The binder covers a patch of helix, loop and short strand where glutamates mingle with hydrophobic side chains, prolines and arginines. This surface belongs to the signal recognition particle 19 kDa protein of a Candidatus Bathyarchaeota archaeon, and the binder is a nanobody that reaches it with its CDR2 and CDR3 loops. All structures and binding outcomes here are computed, and none is measured.

Target sequence: MDKGLAQVRRRDKIIIWPVYVDSSKTRREGRRIPLRIGVNSPRLSELIEAAERLGLEPEPNPEAAHPRTWWNKTGYILVKGKEAKSKILIGLASKIREIRLSREAPLKKKMDKGR

Starting nanobody: DVQLVESGGGLVQAGGSLRVSCAASGRTSSISRMGWFRQAPGKEREFVAAISWRTGATYYADSVKGRFTISRDSAKNTVYLQMNSLKPEDTAVYYCAAVEDPTRPSPRRAEYYDYWGQGTQVTVSS

Predicted complex (target, then binder):
């Protein structure tokens, strides 16, 4: 076994970049889900937490930069990819939204009172 | 900083069970993950199990899956390793480890943990 790659088997892992679910980016910039489903400027740590809660066994690579944004080292995660990638991405976005809502004061998000 | 103190080690017969604990103190609110590693005489330190602090997600070495269970008590800042069906090859010093940065590449590699305990000896006799 190759000890340098023992934790990651590419056959059952897929690469997820934060930009894939980022509602602050266009599809040309790398977003891969509908704008209304995405989340604004997702952080790598949020992606990791979401993937863990979904049972996807994430493996982070924090020093990587997506080729289209080489100047911005966002990192990525490797996840178990038995489902279609689009469904995994939608699930991750939904979970990040849940995590963000659970940590915000209730006043801010309930009714959007002119904010 | 974070300080880790292991306890609960001892001598147990093969097939038996043992529970080790790791109490964290200091700046524990910054901990993102805790784990257990072990080192047998003459061998390199190896990964046993880890648990994500915020999510409870668990990770196990293949050699202990189904026999060991990692858990945590967030009120006590304590991580437990329940070891069942123990074998002589489980004999080692068990070290508790913790890390603050949740983006470290792998929960399974000792080099990505920032804090370490002194270890507790587990000896499994045949």
């Amino acid at each position: 076994m190759d000890k340098g790659l023992a934790q990651v088997r590419r056959r059952d892992k897929i690469i997820i970049w934060p930009v894939y679910v980022d509602s602050s980016k266009t599809r040309r910039e790398g977003r891969r889900i509908p704008l209304r489903i995405g989340v604004n400027s997702p952080r790598l740590s949020e992606l990791i937490e979401a993937a863990e809660r979904l049972g996807l066994e994430p493996e982070p690579n924090p020093e990587a930069a997506h080729p289209r944004t080489w100047w911005n080292k966002t990192g990525y995660i490797l996840v178990k990819g038995k489902e279609a990638k689009s469904k995994i991405l939608i699930g991750l976005a939904s979970k990040i939204r849940e995590i963000r809502l659970s940590r915000e004061a209730p006043l801010k998000k309930k009714m959007d009172k002119g904010r | 900083d974070v300080q880790l103190v292991e306890s609960g080690g001892g001598l147990v017969q093969a097939g038996g069970s043992l529970r080790v604990s790791c109490a964290a103190s200091g700046r524990t609110s910054s901990i993102s993950r805790m784990g257990w590693f072990r080192q047998a005489p003459g061998k390199e330190r190896e990964f046993v199990a880890a648990i994500s602090w915020r999510t409870g997600a668990t990770y196990y070495a293949d050699s202990v899956k189904g026999r060991f269970t990692i858990s945590r008590d967030s009120a006590k800042n304590t991580v437990y390793l329940q070891m069942n069906s123990l074998k002589p090859e489980d004999t080692a010093v068990y070290y508790c480890a913790a890390v603050e940065d949740p983006t470290r590449p792998s929960p399974r590699r000792a080099e990505y943990y920032d804090y370490w305990g002194q270890g507790t000896q587990v000896t499994v006799s045949s």

Numbering runs sequentially along each chain rather than by an antibody scheme. Every change is in the binder, and each design is made from and compared with the reference, the best design so far.

In the starting nanobody, CDR2's Arg54 forms a salt bridge with target Glu49 and lies near the like charge of target Arg103. Binder Tyr59 hydrogen-bonds to target Glu52, while CDR3's Arg108 has no steady contact. Is binding lost with R54Y, Y59R and R108N?

Yes, predicted binding declines sharply, and no reliable pose emerges. Losing the salt bridge may matter, but the three effects cannot be separated.

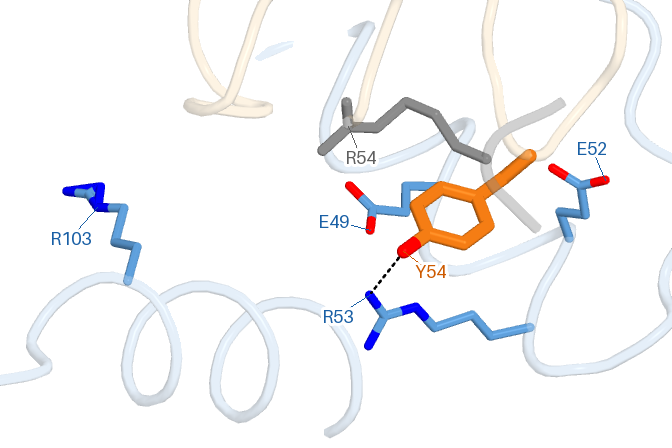
R54Y is shown with target Glu49, Glu52, Arg53 and Arg103, with the old side chain gray, the new one orange and target residues blue. These views use one predicted model apiece and draw its polar contacts as dashes; some don't hold up in repeat predictions, and the text doesn't count them.

Pro107 in CDR3 only brushes target Glu59. If the binder carried P107I, would its binding get stronger?

Yes, it is predicted to get stronger. Ile107 makes no steady contact in this model, so the contacts do not explain the gain; removing proline's backbone constraint may let the loop settle differently. This design becomes the reference.

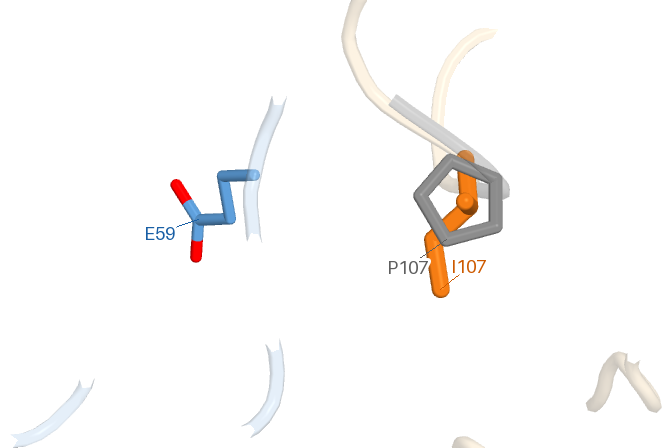
P107I is shown with target Glu59.

Binder Arg54 pairs with target Glu49. In CDR3, Thr103 rests against the target's helical Leu44, Ser45 and Ile48, and Pro105 against target Pro62. Is the design with R54Y, T103A and P105Y a weaker or stronger partner?

Much weaker, the prediction suggests, with no dependable pose. It removes a charge, shortens a packing side chain and replaces a compact ring with a bulky one, and any of these could be responsible.

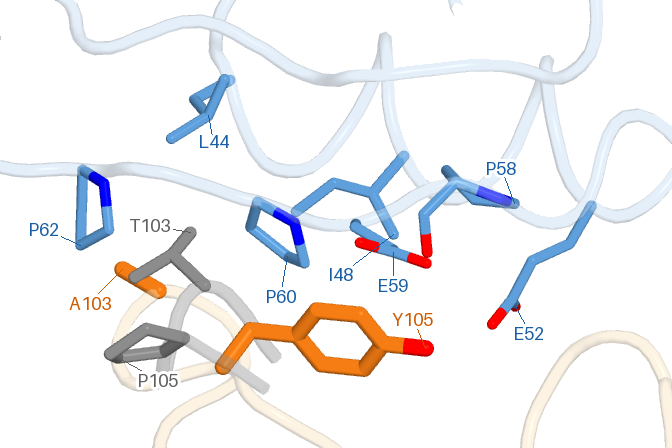
T103A and P105Y are overlaid on the reference pose near target Leu44, Ile48, Pro60 and Pro62.

Binder Arg54 sits between an opposite charge, target Glu49, and a like one, target Arg103. A quick check on R54E: gain, loss or wash?

A large predicted loss, and the binder has no clear placement. Glutamate could in principle attract Arg103, but it gives up the salt bridge and would repel Glu49. The acidic neighbor seems to matter more.

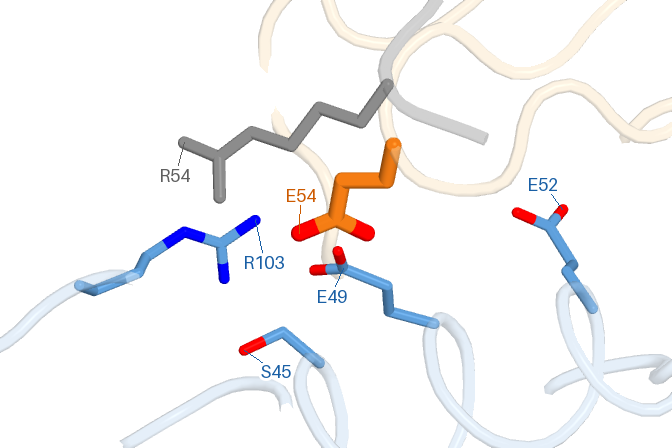
R54E is overlaid on the reference pose with target Ser45, Glu49, Glu52 and Arg103.

In the reference, binder Tyr59 hydrogen-bonds to target Glu52 and leans on target Glu57. CDR3's Arg104 and Ser106 each graze target Pro60. Suppose Y59R, R104K and S106G were present. Would this be a poorer binder?

No, a far better one in the prediction. Arg59 lies against target Glu57 and Pro58, hydrogen-bonds to the Pro58 backbone and forms a salt bridge with target Glu59. Lys104 still grazes Pro60, and Gly106 has no steady contact. A long, positive side chain plausibly suits this acidic stretch, though the gain belongs to the trio. All three changes join P107I in the new reference.

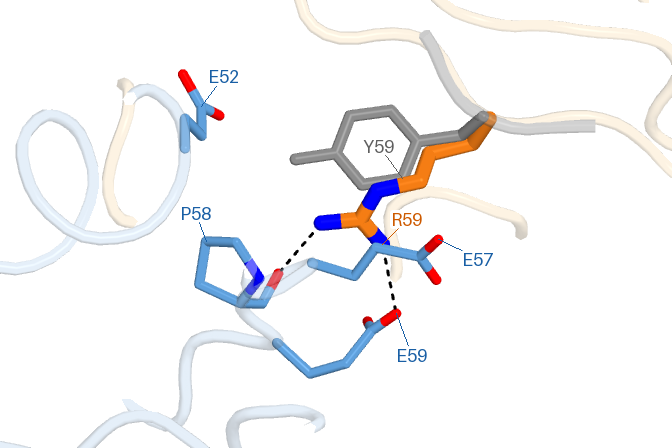
Y59R is shown with target Glu52, Glu57, Pro58 and Glu59.

Binder Arg59 now spans target Glu57, Pro58 and Glu59. Is the R59G design expected to keep, gain or lose binding?

It is expected to lose a great deal, and no trustworthy pose is found. Glycine has no side chain to supply those contacts and may also loosen the backbone, which suggests that the reference depends on this arginine.

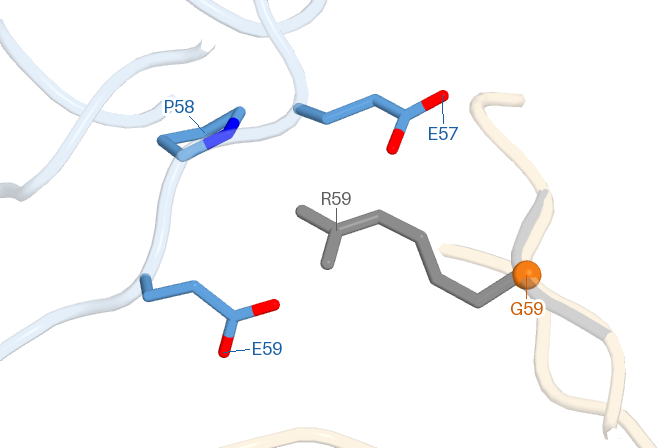
R59G is overlaid on the reference pose with target Glu57, Pro58 and Glu59.

Binder Arg54 and Arg59 form salt bridges with target Glu49 and Glu59, respectively, while CDR3's Pro102 lightly touches target Ser45, Ile48 and Pro60. Is binding lost with R54K, R59K and P102A?

Yes, modelled binding falls steeply. Lys54 only skims target Glu49 and Arg53, Lys59 skims Glu57 through Glu59, and Ala102 stays in slight contact with Ile48 and Pro60. Both salt bridges vanish although the charges remain. Arginine's reach and broad hydrogen-bonding tip may be needed, but the proline change could also contribute.

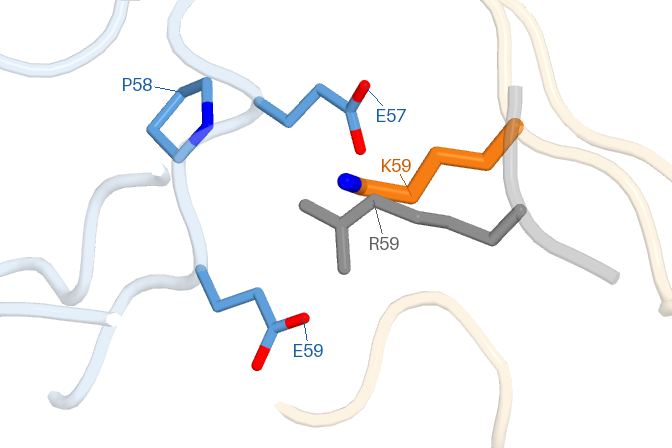
R59K is shown with target Glu57, Pro58 and Glu59.

Binder Lys104 has just a glancing contact with target Pro60. If the binder carried K104L, would its binding get stronger?

No, it is predicted to weaken greatly, leaving the pose uncertain. So slight a contact does not explain this. A positive residue may help near an acidic surface, or help maintain the shape of CDR3.

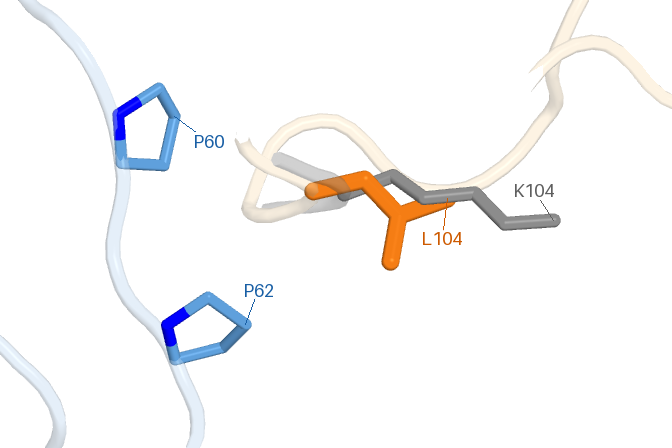
K104L is overlaid on the reference pose with target Pro60 and Pro62.

CDR2's Thr58 has no steady contact, its neighbor Arg59 holds target Glu57 through Glu59, and binder Lys104 brushes target Pro60. Is the design with T58A, R59Y and K104Y a weaker or stronger partner?

Far weaker, by prediction. Tyr59 regains its hydrogen bond to target Glu52 and packs against Glu52 and Glu57, but the salt bridge and backbone hydrogen bond are gone. Ala58 makes no steady contact, and Tyr104 only brushes Pro60. Shedding two positive charges may contribute to the loss.

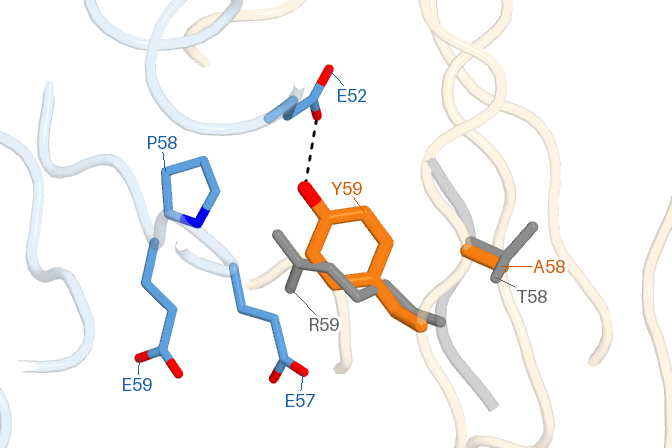
R59Y and T58A are shown with target Glu52, Glu57, Pro58 and Glu59.

CDR2's Ser52 hydrogen-bonds to target Glu52, binder Arg59 pairs with target Glu59, and binder Pro102 lies lightly on target Ser45, Ile48 and Pro60. How about S52N, R59K and P102R: gain, loss or wash?

A heavy computed loss, without a convincing pose. Asparagine may not fit where the small serine does, lysine may not reproduce arginine's bonds, and CDR3 loses a proline. No one change can be singled out.

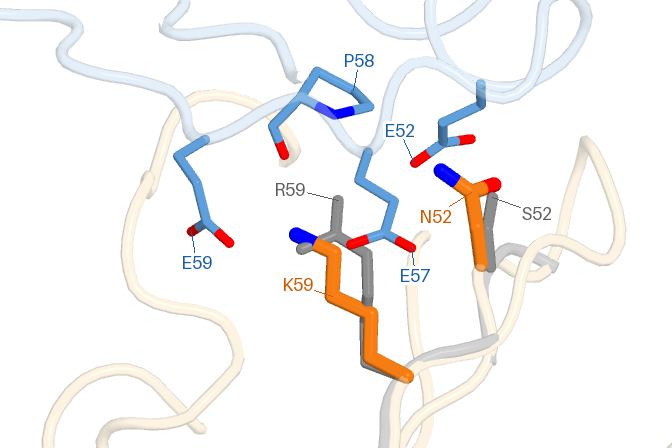
R59K and S52N are overlaid on the reference pose with target Glu52, Glu57, Pro58 and Glu59.

CDR2's Thr55 nestles against Glu49, Glu52 and Arg53 on the target helix and hydrogen-bonds to Glu52. Suppose T55W were present. Would this be a poorer binder?

Yes, a much poorer one in the model, which cannot place it with confidence. Tryptophan lacks the hydroxyl and is probably too large for this snug, polar spot.

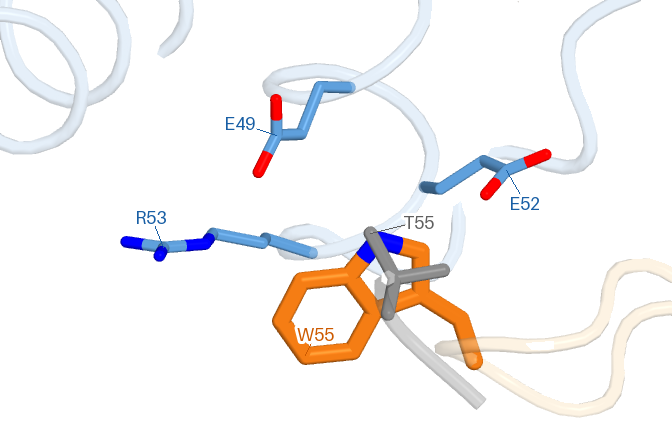
T55W is shown with target Glu49, Glu52 and Arg53.

Binder Arg59 reaches both the backbone of target Pro58 and the side chain of target Glu59. Should we expect the R59S design to keep, gain or lose binding?

The prediction is that it loses badly. Ser59 makes no steady contact. It can donate a hydrogen bond, but is uncharged and apparently too short to reach these partners.

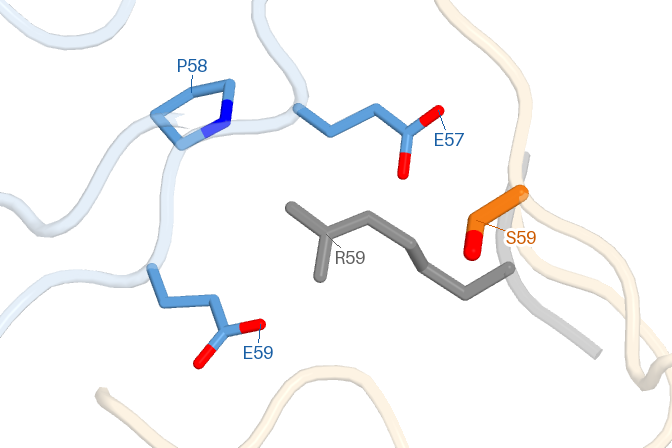
R59S is shown with target Glu57, Pro58 and Glu59.

Binder Arg54 and Arg59 supply the salt bridges to target Glu49 and Glu59, while CDR3's Gly106 has no steady contact. Is binding lost with R54S, R59Y and G106Y?

Yes, predicted binding drops markedly. Ser54 just grazes target Arg53, Tyr59 returns to target Glu52 and Glu57, and Tyr106 finds no steady partner. Losing both salt bridges is a likely reason, although replacing glycine may also disturb the loop.

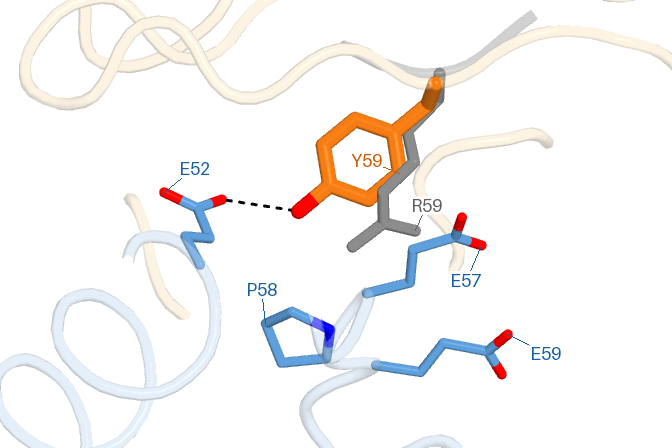
R59Y is shown with target Glu52, Glu57, Pro58 and Glu59.

Binder Pro105 sits against target Pro62. If the binder carried P105R, would its binding get stronger?

No, it is expected to weaken severely, and no firm pose emerges. Even on a glutamate-rich target, a long, charged side chain seems a poor substitute for a compact ring that packs and stiffens the loop.

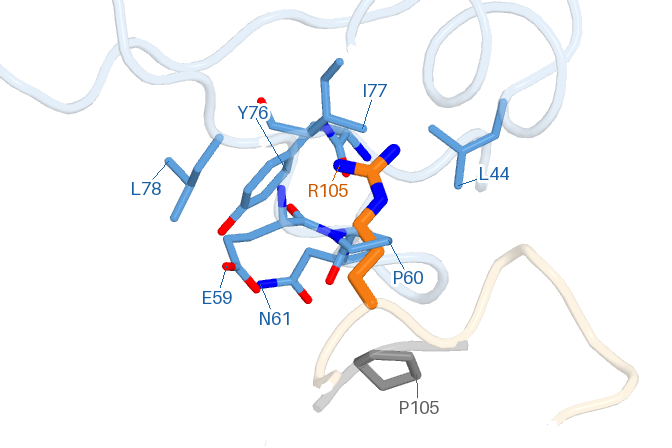
P105R is overlaid on the reference pose near target Leu44, Glu59, Pro60, Asn61 and Tyr76.

Binder Pro102 makes only faint contact with target Ser45, Ile48 and Pro60. Is the P102S design a weaker or stronger partner?

Much weaker, the model indicates, with its placement unresolved. The faint contacts hardly account for this. Proline may instead hold CDR3 so that the adjacent Thr103 meets the target helix.

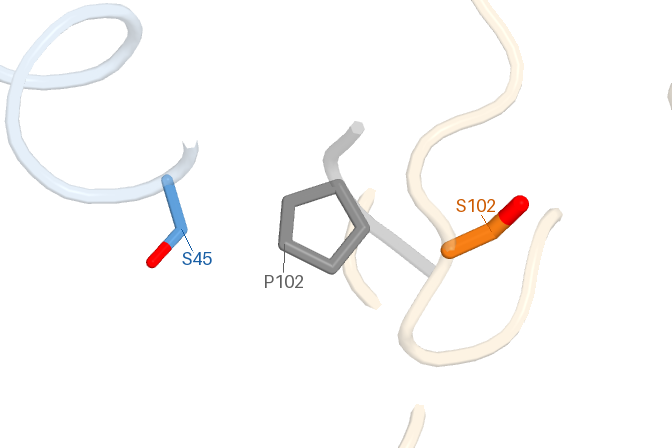
P102S is overlaid on the reference pose with target Ser45.

The best design overall carries Y59R, R104K, S106G and P107I. It is predicted to bind far better than the starting nanobody, with moderate confidence in the modelled interface, where binder Ile107 now packs against target Pro60.

Final sequence: DVQLVESGGGLVQAGGSLRVSCAASGRTSSISRMGWFRQAPGKEREFVAAISWRTGATRYADSVKGRFTISRDSAKNTVYLQMNSLKPEDTAVYYCAAVEDPTKPGIRRAEYYDYWGQGTQVTVSS

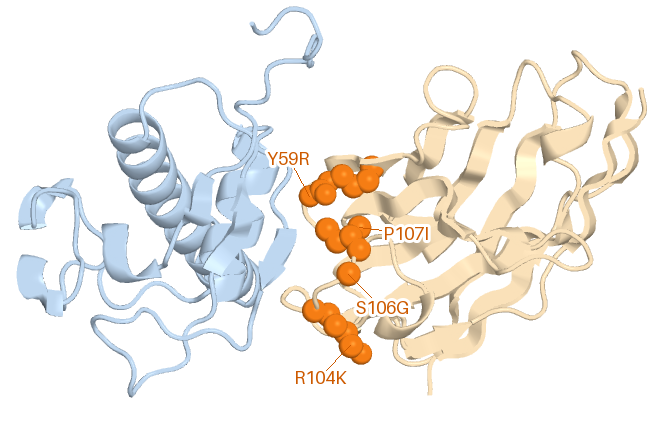
The final complex is shown with the target pale blue, the binder pale orange and the side chains that differ from the start as orange spheres.

For this target, the predictions favor a CDR2 that answers the glutamates. Binder Arg54 pairs with target Glu49, and binder Arg59 engages target Glu59 and the Pro58 backbone. Between them, the binder's small Ser52 and Thr55 hydrogen-bond to target Glu52, with binder Ala57 packed against it. In CDR3 they favor compact packing: Thr103 on target Leu44, Ser45 and Ile48, Pro105 on target Pro62, and Ile107 on target Pro60. Binder Pro102 and a positive residue at 104 also appear worth keeping, despite their slight contacts.

The predictions argue against an acid at binder position 54, a short side chain or none at 59, tryptophan at 55, serine at 102, leucine at 104 and arginine at 105. Lysine also looks a doubtful replacement for either interface arginine, though it is only tried alongside other changes.